# Nanobody design against a MIP18 family-like protein

The target is a MIP18 family-like domain-containing protein from Candidatus Bathyarchaeota, possibly one domain of a longer chain. The binder is a 118-residue nanobody.

Target sequence: MPAVPSELGELEKAVREAVGKLLDPETGLTFEEMGIIKDVKVQGRSVEVVYRPTSPFCPIALRLGLDIRRAVEAIEGVESVKVVCVEHMMADAINRVVNKERKGKR

Starting nanobody: QVQLVETGGGLVQPGGSLKLSCAASGSISSFDFLGWYRQAPGKQRELVATMIDDGKIFSEDSVKGRFTISRDNAKNTVYLQMNSLKPEDTAVYYCNAIRVGRRLEDYWGQGTQVTVSS

Folding the sequences together gives this model.
Amino acid sequence: MPAVPSELGELEKAVREAVGKLLDPETGLTFEEMGIIKDVKVQGRSVEVVYRPTSPFCPIALRLGLDIRRAVEAIEGVESVKVVCVEHMMADAINRVVNKERKGKR
Amino acid sequence: QVQLVETGGGLVQPGGSLKLSCAASGSISSFDFLGWYRQAPGKQRELVATMIDDGKIFSEDSVKGRFTISRDNAKNTVYLQMNSLKPEDTAVYYCNAIRVGRRLEDYWGQGTQVTVSS
């Protein structure tokens, strides 16, 4: 196994950088520039990212969450990812779909 | 690979109705999102109506009460019933289907034109 980021702060920083660089296809701005990422929580090799679409009616809110999940799953040392959409009228449905079980990073 | 083909568009007068169909080349029963989007000239594509999580429905406010998404799994077809059409509904309408499994599967049709004009 390649070495994971060795500290919780290192992994959190890697996660924040990865998801912050994602682009919103409608604006061309990064998620960091738009303030979409609300929180990153790291516990061991498990990562939770909380995001808020730019409006409660955002039509691409599911896609934003899926892009976040994919970006975090690509980070070495991450074993599980939970993505939480907040402040969206379909948040509960989005959260069920985005977090469906699938092959994790191994 | 699933292909989606939209039909049912056309020219209609204000107040009229149209029913759009989106025929899939494979089963649609396992998809997590089935949706209709539209794009008017010079505007970004916007969500119109979606069916999520085995039947939960969301419709955009400007079409709520007028447009209804539905599906027929036996025919592998998604529908958009459009009533009380207005000139501002003029757009190309696209069908979208998303399945989240081992890979993200995100399929789009090529679109069907709806023109509402007197």

Numbering runs sequentially along each chain, without an antibody scheme. The target's site includes helical residues Leu62, Arg63, Leu66, Arg70, Ala93, Ile94, Arg96 and Val97, and loop residues Phe57, Pro59, Met89, Met90, Lys100, Arg102, Lys103 and Lys105. It thus mixes hydrophobic and positively charged side chains.

All structures and binding outcomes here are computed predictions, not measurements. Each step is compared with the working design, the best variant up to that point.

## Step 1: D32P

D32P is disfavored by the calculation. In CDR1, Asp32 rests against the target's Val97 and Lys100 and forms a salt bridge with the lysine. Proline removes that charge and constrains the backbone, either of which could matter. The variant cannot be placed reliably and is dropped.

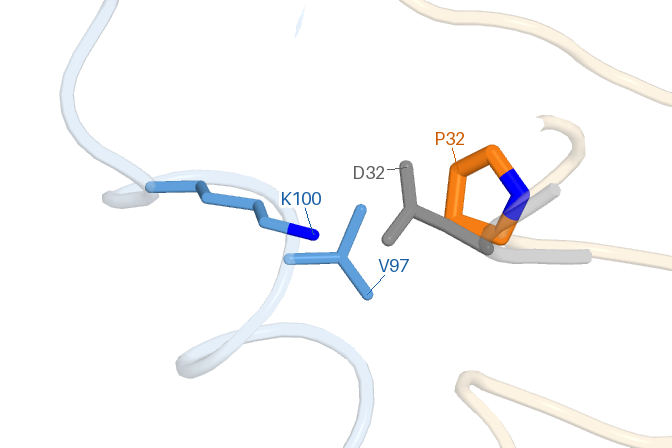
D32P beside the target's Val97 and Lys100, with the old side chain gray, the new one orange and target residues blue. The close-ups each come from a single predicted structure, whose polar contacts are dashed; a bond that most other predictions lack is treated as absent in the text.

## Step 2: D32S and V100I

With D32S and V100I together, predicted affinity falls. Serine cannot keep the salt bridge to the target's Lys100, while isoleucine adds bulk where CDR3's Val100 meets the target's Leu66 and Val97. The binding geometry becomes uncertain, and neither mutation can be blamed individually. Both are discarded.

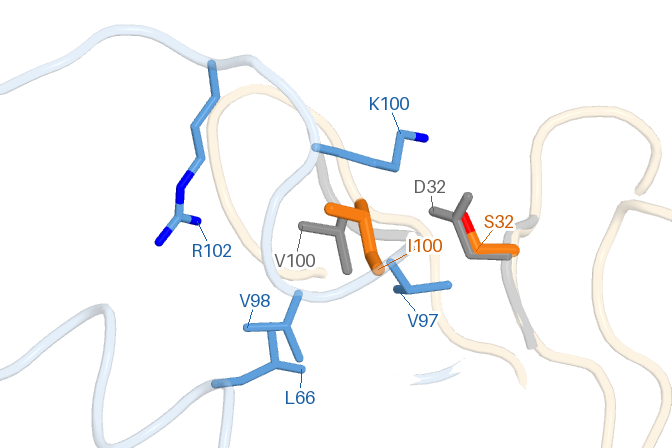
D32S and V100I laid onto the earlier pose, near the target's Leu66, Val97 and Lys100.

## Step 3: T50F

T50F is predicted to be tolerated, with no real gain. Thr50 in CDR2 touches the target's Met90, whereas the larger phenylalanine finds no consistent partner. The pose shifts: the binder's Ile52 loses Met90, and its Asp54 reaches the target's Arg96. These changes may offset each other. Thr50 stays.

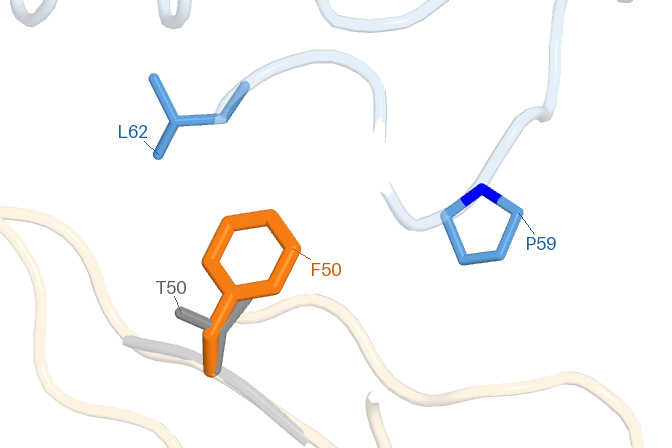
T50F near the target's Pro59 and Leu62, with the old binder laid onto the new pose.

## Step 4: F58V

F58V gives a better predicted binder and enters the working design. Phe58 in CDR2 lies against the target's Met89 and Met90; valine keeps only Met89. Meanwhile the binder's Phe33 gains Met90 and Ala93, and its Glu46 meets the target's Phe57.

The smaller side chain may let the nanobody settle differently on the hydrophobic patch. The gain comes despite lost contacts between binder Asp32 and target Lys100, and binder Ile52 and target Met90, plus a broken salt bridge from binder Asp106 to target Arg63.

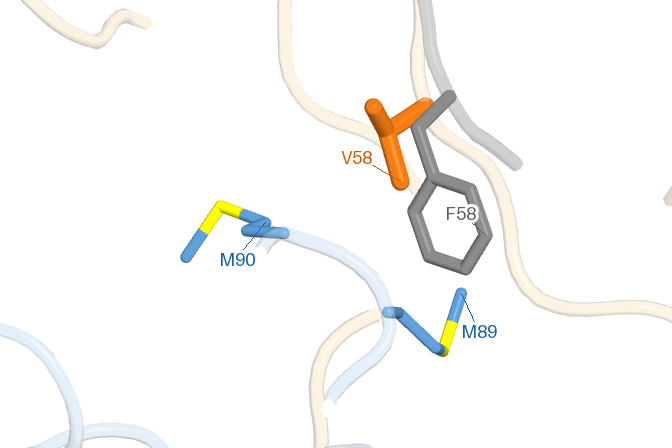
F58V beside the target's Met89 and Met90, with the old binder laid onto the new pose.

## Step 5: R102Q

R102Q leaves predicted affinity essentially unchanged. The binder's Arg102, in CDR3, only grazes the target's Lys105, and glutamine makes no lasting contact. Removing a positive charge near a lysine might seem helpful, but this encounter is probably too marginal to matter. Arginine remains.

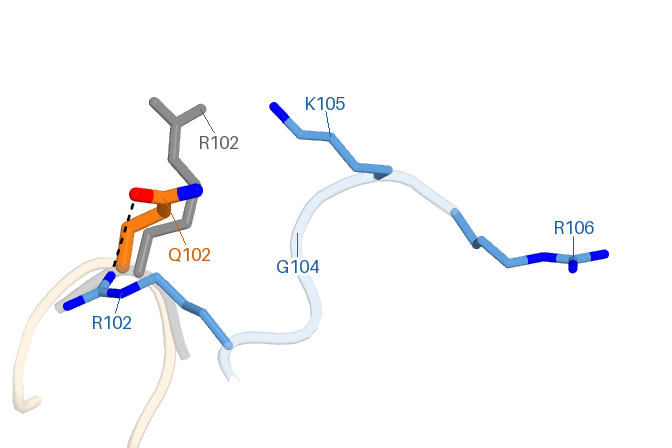
R102Q near the target's Arg102, Gly104, Lys105 and Arg106.

## Step 6: I52T

Predicted affinity rises with I52T, which is carried forward. Both side chains at this CDR2 position touch the target's Ala93. The difference appears nearby, where the binder's Asp54 now lies against the target's Arg96 and forms a salt bridge. A smaller, more polar neighbor plausibly gives that charged pair room to meet.

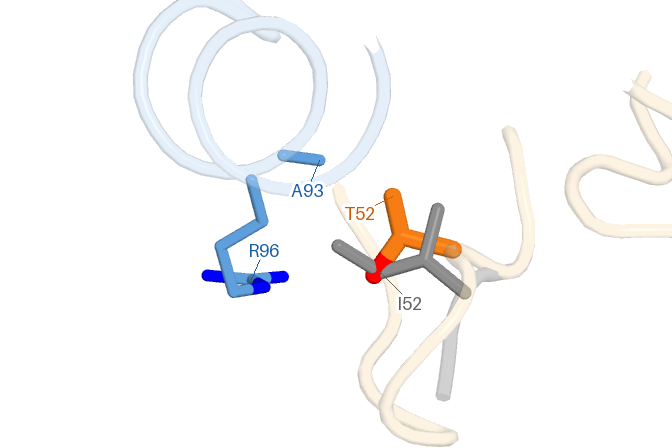
I52T beside the target's Ala93 and Arg96.

## Step 7: D53N

The calculation disfavors D53N. Asp53 in CDR2 forms a salt bridge with the target's Arg96 and contacts Val97, and asparagine holds on to neither. Because the two side chains are nearly the same size, the negative charge is the likely requirement. Asp53 is retained.

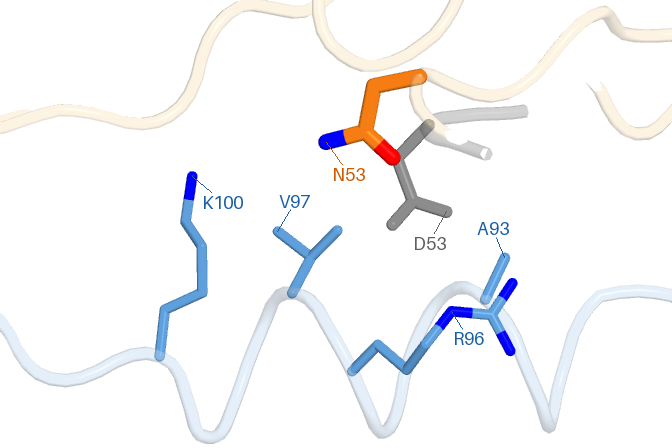
D53N among the target's Ala93, Arg96, Val97 and Lys100.

## Step 8: D32L and F33Y

D32L with F33Y is predicted to be severely damaging, and the pair is rejected. In the working design, Asp32 has no stable partner, but its CDR1 neighbor Phe33 nestles among the target's Leu62, Met90, Ala93 and Val97. The variant yields no trustworthy pose. Tyrosine's hydroxyl may suit that nonpolar patch poorly, although leucine also removes a charge from a loop facing a basic surface, and the effects cannot be separated.

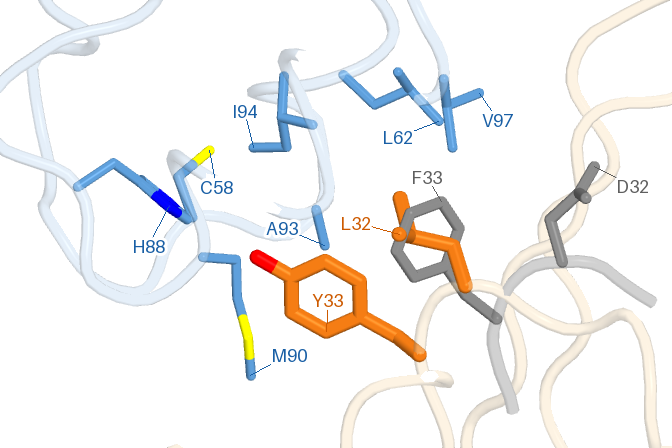
D32L and F33Y, with target residues including Leu62, Met90, Ala93, Ile94 and Val97.

## Step 9: R102W

R102W is neutral in the calculation. The binder's Arg102 here leans on the target's Gly104 and Arg106, while tryptophan leans on Lys103 instead. Exchanging partners along the target's C-terminal tail brings no evident benefit, even with a large aromatic ring, so the working design stands.

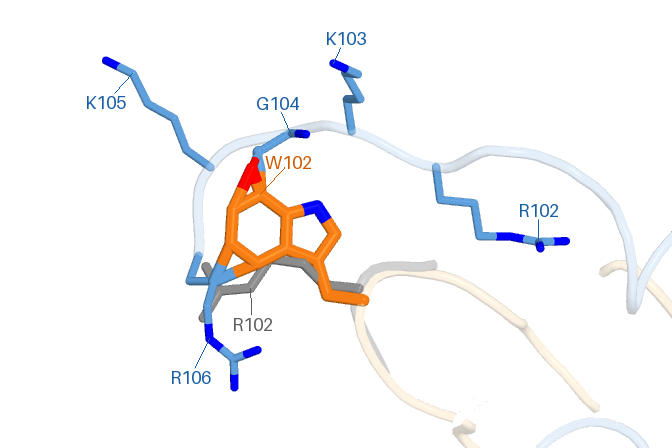
R102W alongside the target's Lys103, Gly104, Lys105 and Arg106.

## Step 10: K56G and R103G

The combination of K56G and R103G is favored by the calculation, and both join the working design. Neither Lys56 in CDR2 nor Arg103 in CDR3 has a persistent target contact. Afterward, Gly56 still has none and Gly103 merely brushes the target's Arg102.

Direct contacts therefore do not explain the gain. Removing positive charges may ease repulsion from the basic site, or glycine may let the loops relax. Neither mutation is tested alone.

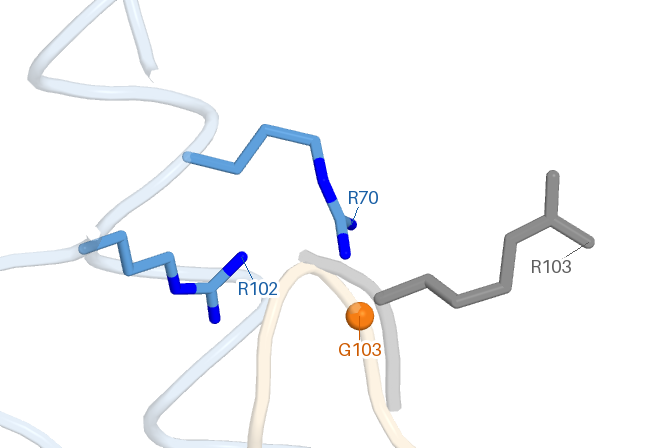
R103G near the target's Arg70 and Arg102.

## Step 11: F33M and R102K

F33M plus R102K makes a much poorer predicted binder, and neither is kept. Met33 retains the target's Leu62 and Ala93 and adds Ile94, but gives up the phenylalanine's contacts with Met90 and Val97. At binder position 102, a backbone hydrogen bond to the target's Arg102 gives way to one with Arg70, and the lysine touches the target's Arg106.

The binder's Val58 picks up Met90, but framework residues Glu46 and Leu47 lose the target's Phe57, including Leu47's backbone-to-backbone hydrogen bond. Since position 102 accepts other substitutions, losing the aromatic ring is the likelier cause, though this is not isolated.

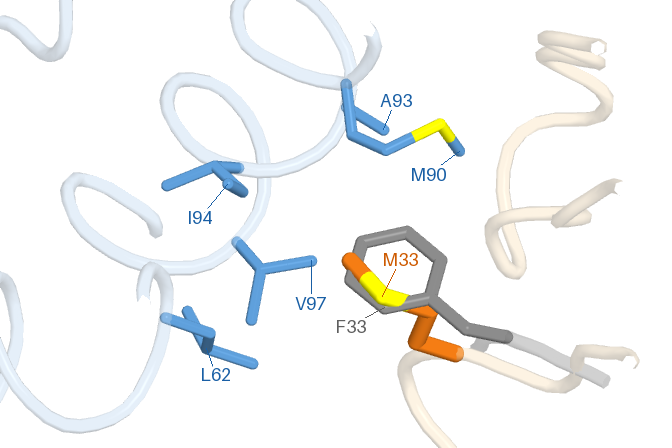
F33M among the target's Leu62, Met90, Ala93, Ile94 and Val97.

## Step 12: R102S

Predicted affinity holds about level with R102S. The backbone hydrogen bond between the binder's Arg102 and the target's Arg102 disappears, and serine finds no regular replacement. As with glutamine and tryptophan, this suggests that the position contributes little. The mutation is not adopted.

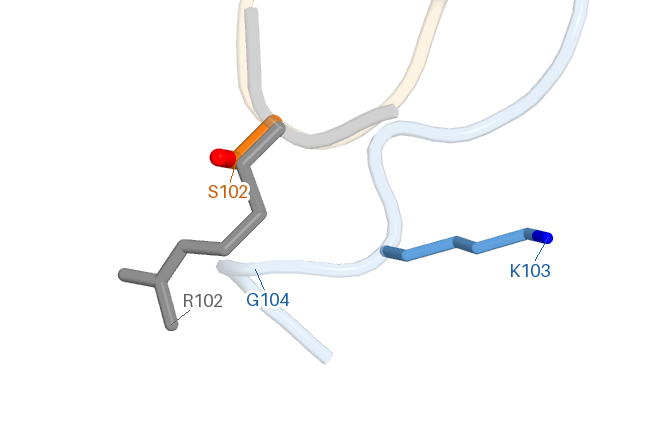
R102S near the target's Lys103 and Gly104.

## Step 13: D53N

On the current working design, D53N lowers predicted affinity sharply. Position 53 again loses its salt bridge to the target's Arg96 and its contact with Val97. This time the binder's Asp54 also stops resting against Arg96, and a new contact between binder Ile98 and target Leu62 does not compensate. Asp53, which stays, may help position its neighbor as well.

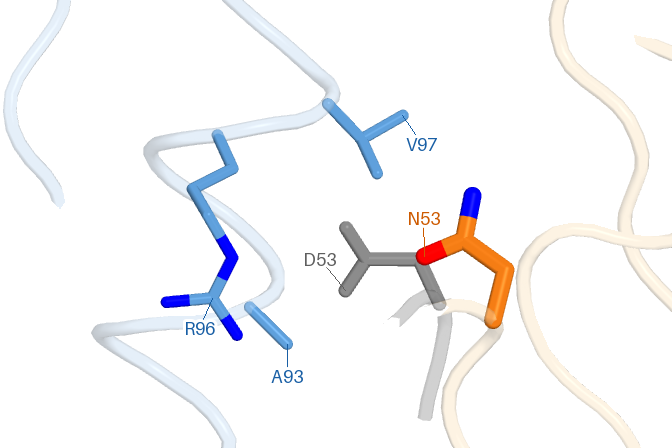
D53N beside the target's Ala93, Arg96 and Val97.

## Step 14: I98T

I98T is predicted to be advantageous and becomes part of the working design. At this CDR3 position, isoleucine and threonine alike only skim the target's Leu62. However, the binder's Leu104 now settles against Leu62, so trimming residue 98 may allow a closer hydrophobic fit elsewhere in the loop.

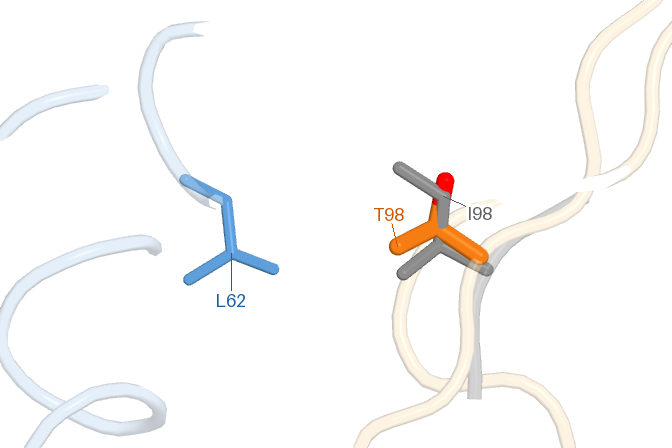
I98T near the target's Leu62.

## Step 15: G103W and L104W

Predicted affinity falls when G103W and L104W are combined. Gly103 sits at the edge of contact with the target's Arg70, and Trp103 engages nothing consistently. Leu104 covers the target's Leu62, Arg63 and Leu66, whereas Trp104 loses Leu62. Poorer fit at 104 or reduced loop freedom at 103 could be responsible. Both mutations are set aside.

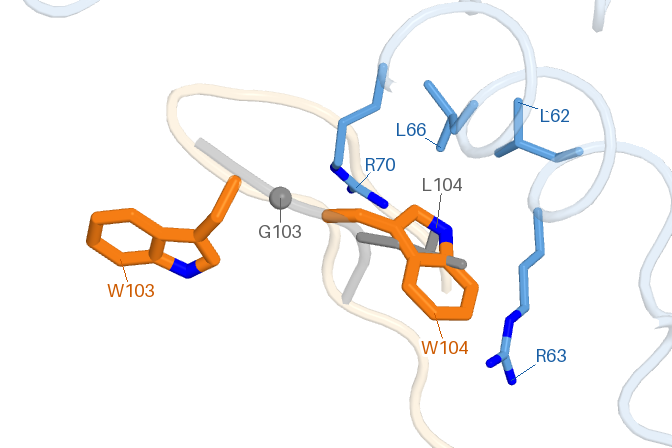
G103W and L104W facing the target's Leu62, Arg63, Leu66 and Arg70.

## Step 16: D54E

D54E produces a poorer predicted binder, so Asp54 stays. Both acids lie against the target's Arg96 and form a salt bridge with it, leaving the contacts unable to explain the difference. Glutamate's extra methylene may worsen the geometry or add flexibility that is costly to restrain.

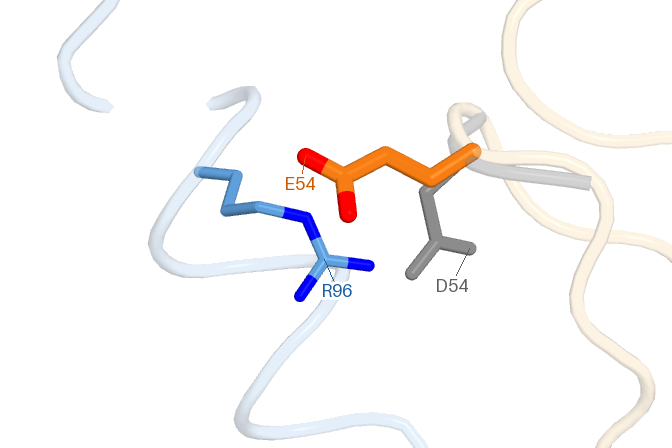
D54E beside the target's Arg96.

## The final design

The best design overall carries I52T, K56G, F58V, I98T and R103G. It is a far better predicted binder than the starting nanobody, and its interface is modeled with confidence.

Final nanobody: QVQLVETGGGLVQPGGSLKLSCAASGSISSFDFLGWYRQAPGKQRELVATMTDDGGIVSEDSVKGRFTISRDNAKNTVYLQMNSLKPEDTAVYYCNATRVGRGLEDYWGQGTQVTVSS

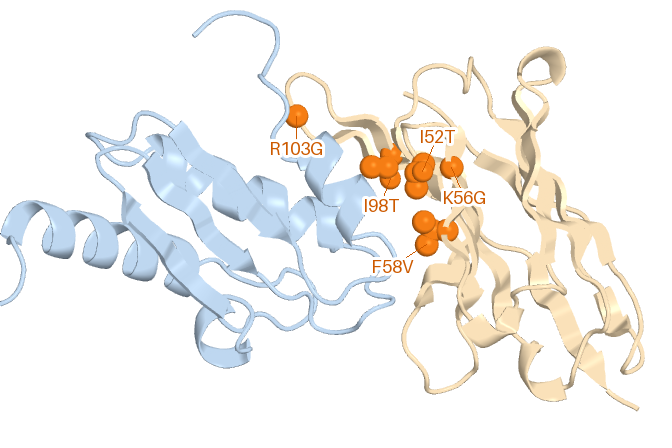
The final complex, with the target pale blue, the binder pale orange and side chains that differ from the start shown as orange spheres.

## What the target wants from a binder

The predictions favor a hydrophobic center built around the binder's Phe33, which contacts the target's Leu62, Met90, Ala93, Ile94 and Val97. The binder's Val100 and Leu104 extend this cover to Leu66. On the framework side, Leu47 hydrogen-bonds to the backbone of the target's Phe57, while Tyr37 and Trp108 meet its Pro59; these framework residues are not varied here.

Around that center, the calculation favors short acidic side chains: binder Asp53 and Asp54 for the target's Arg96, and probably Asp32 for its Lys100. It also favors modest size, with threonine at binder positions 52 and 98 and valine at 58, each accompanied by new contacts from other residues. Glycines in place of the basic residues at 56 and 103 are favored as a pair, while position 102 is largely indifferent.

The predictions argue against neutralizing Asp53, lengthening Asp54, putting proline at 32 or placing tryptophans at both 103 and 104. Replacing Phe33 also looks risky, as both variants that do so are predicted to bind far more weakly, although each carries a second mutation.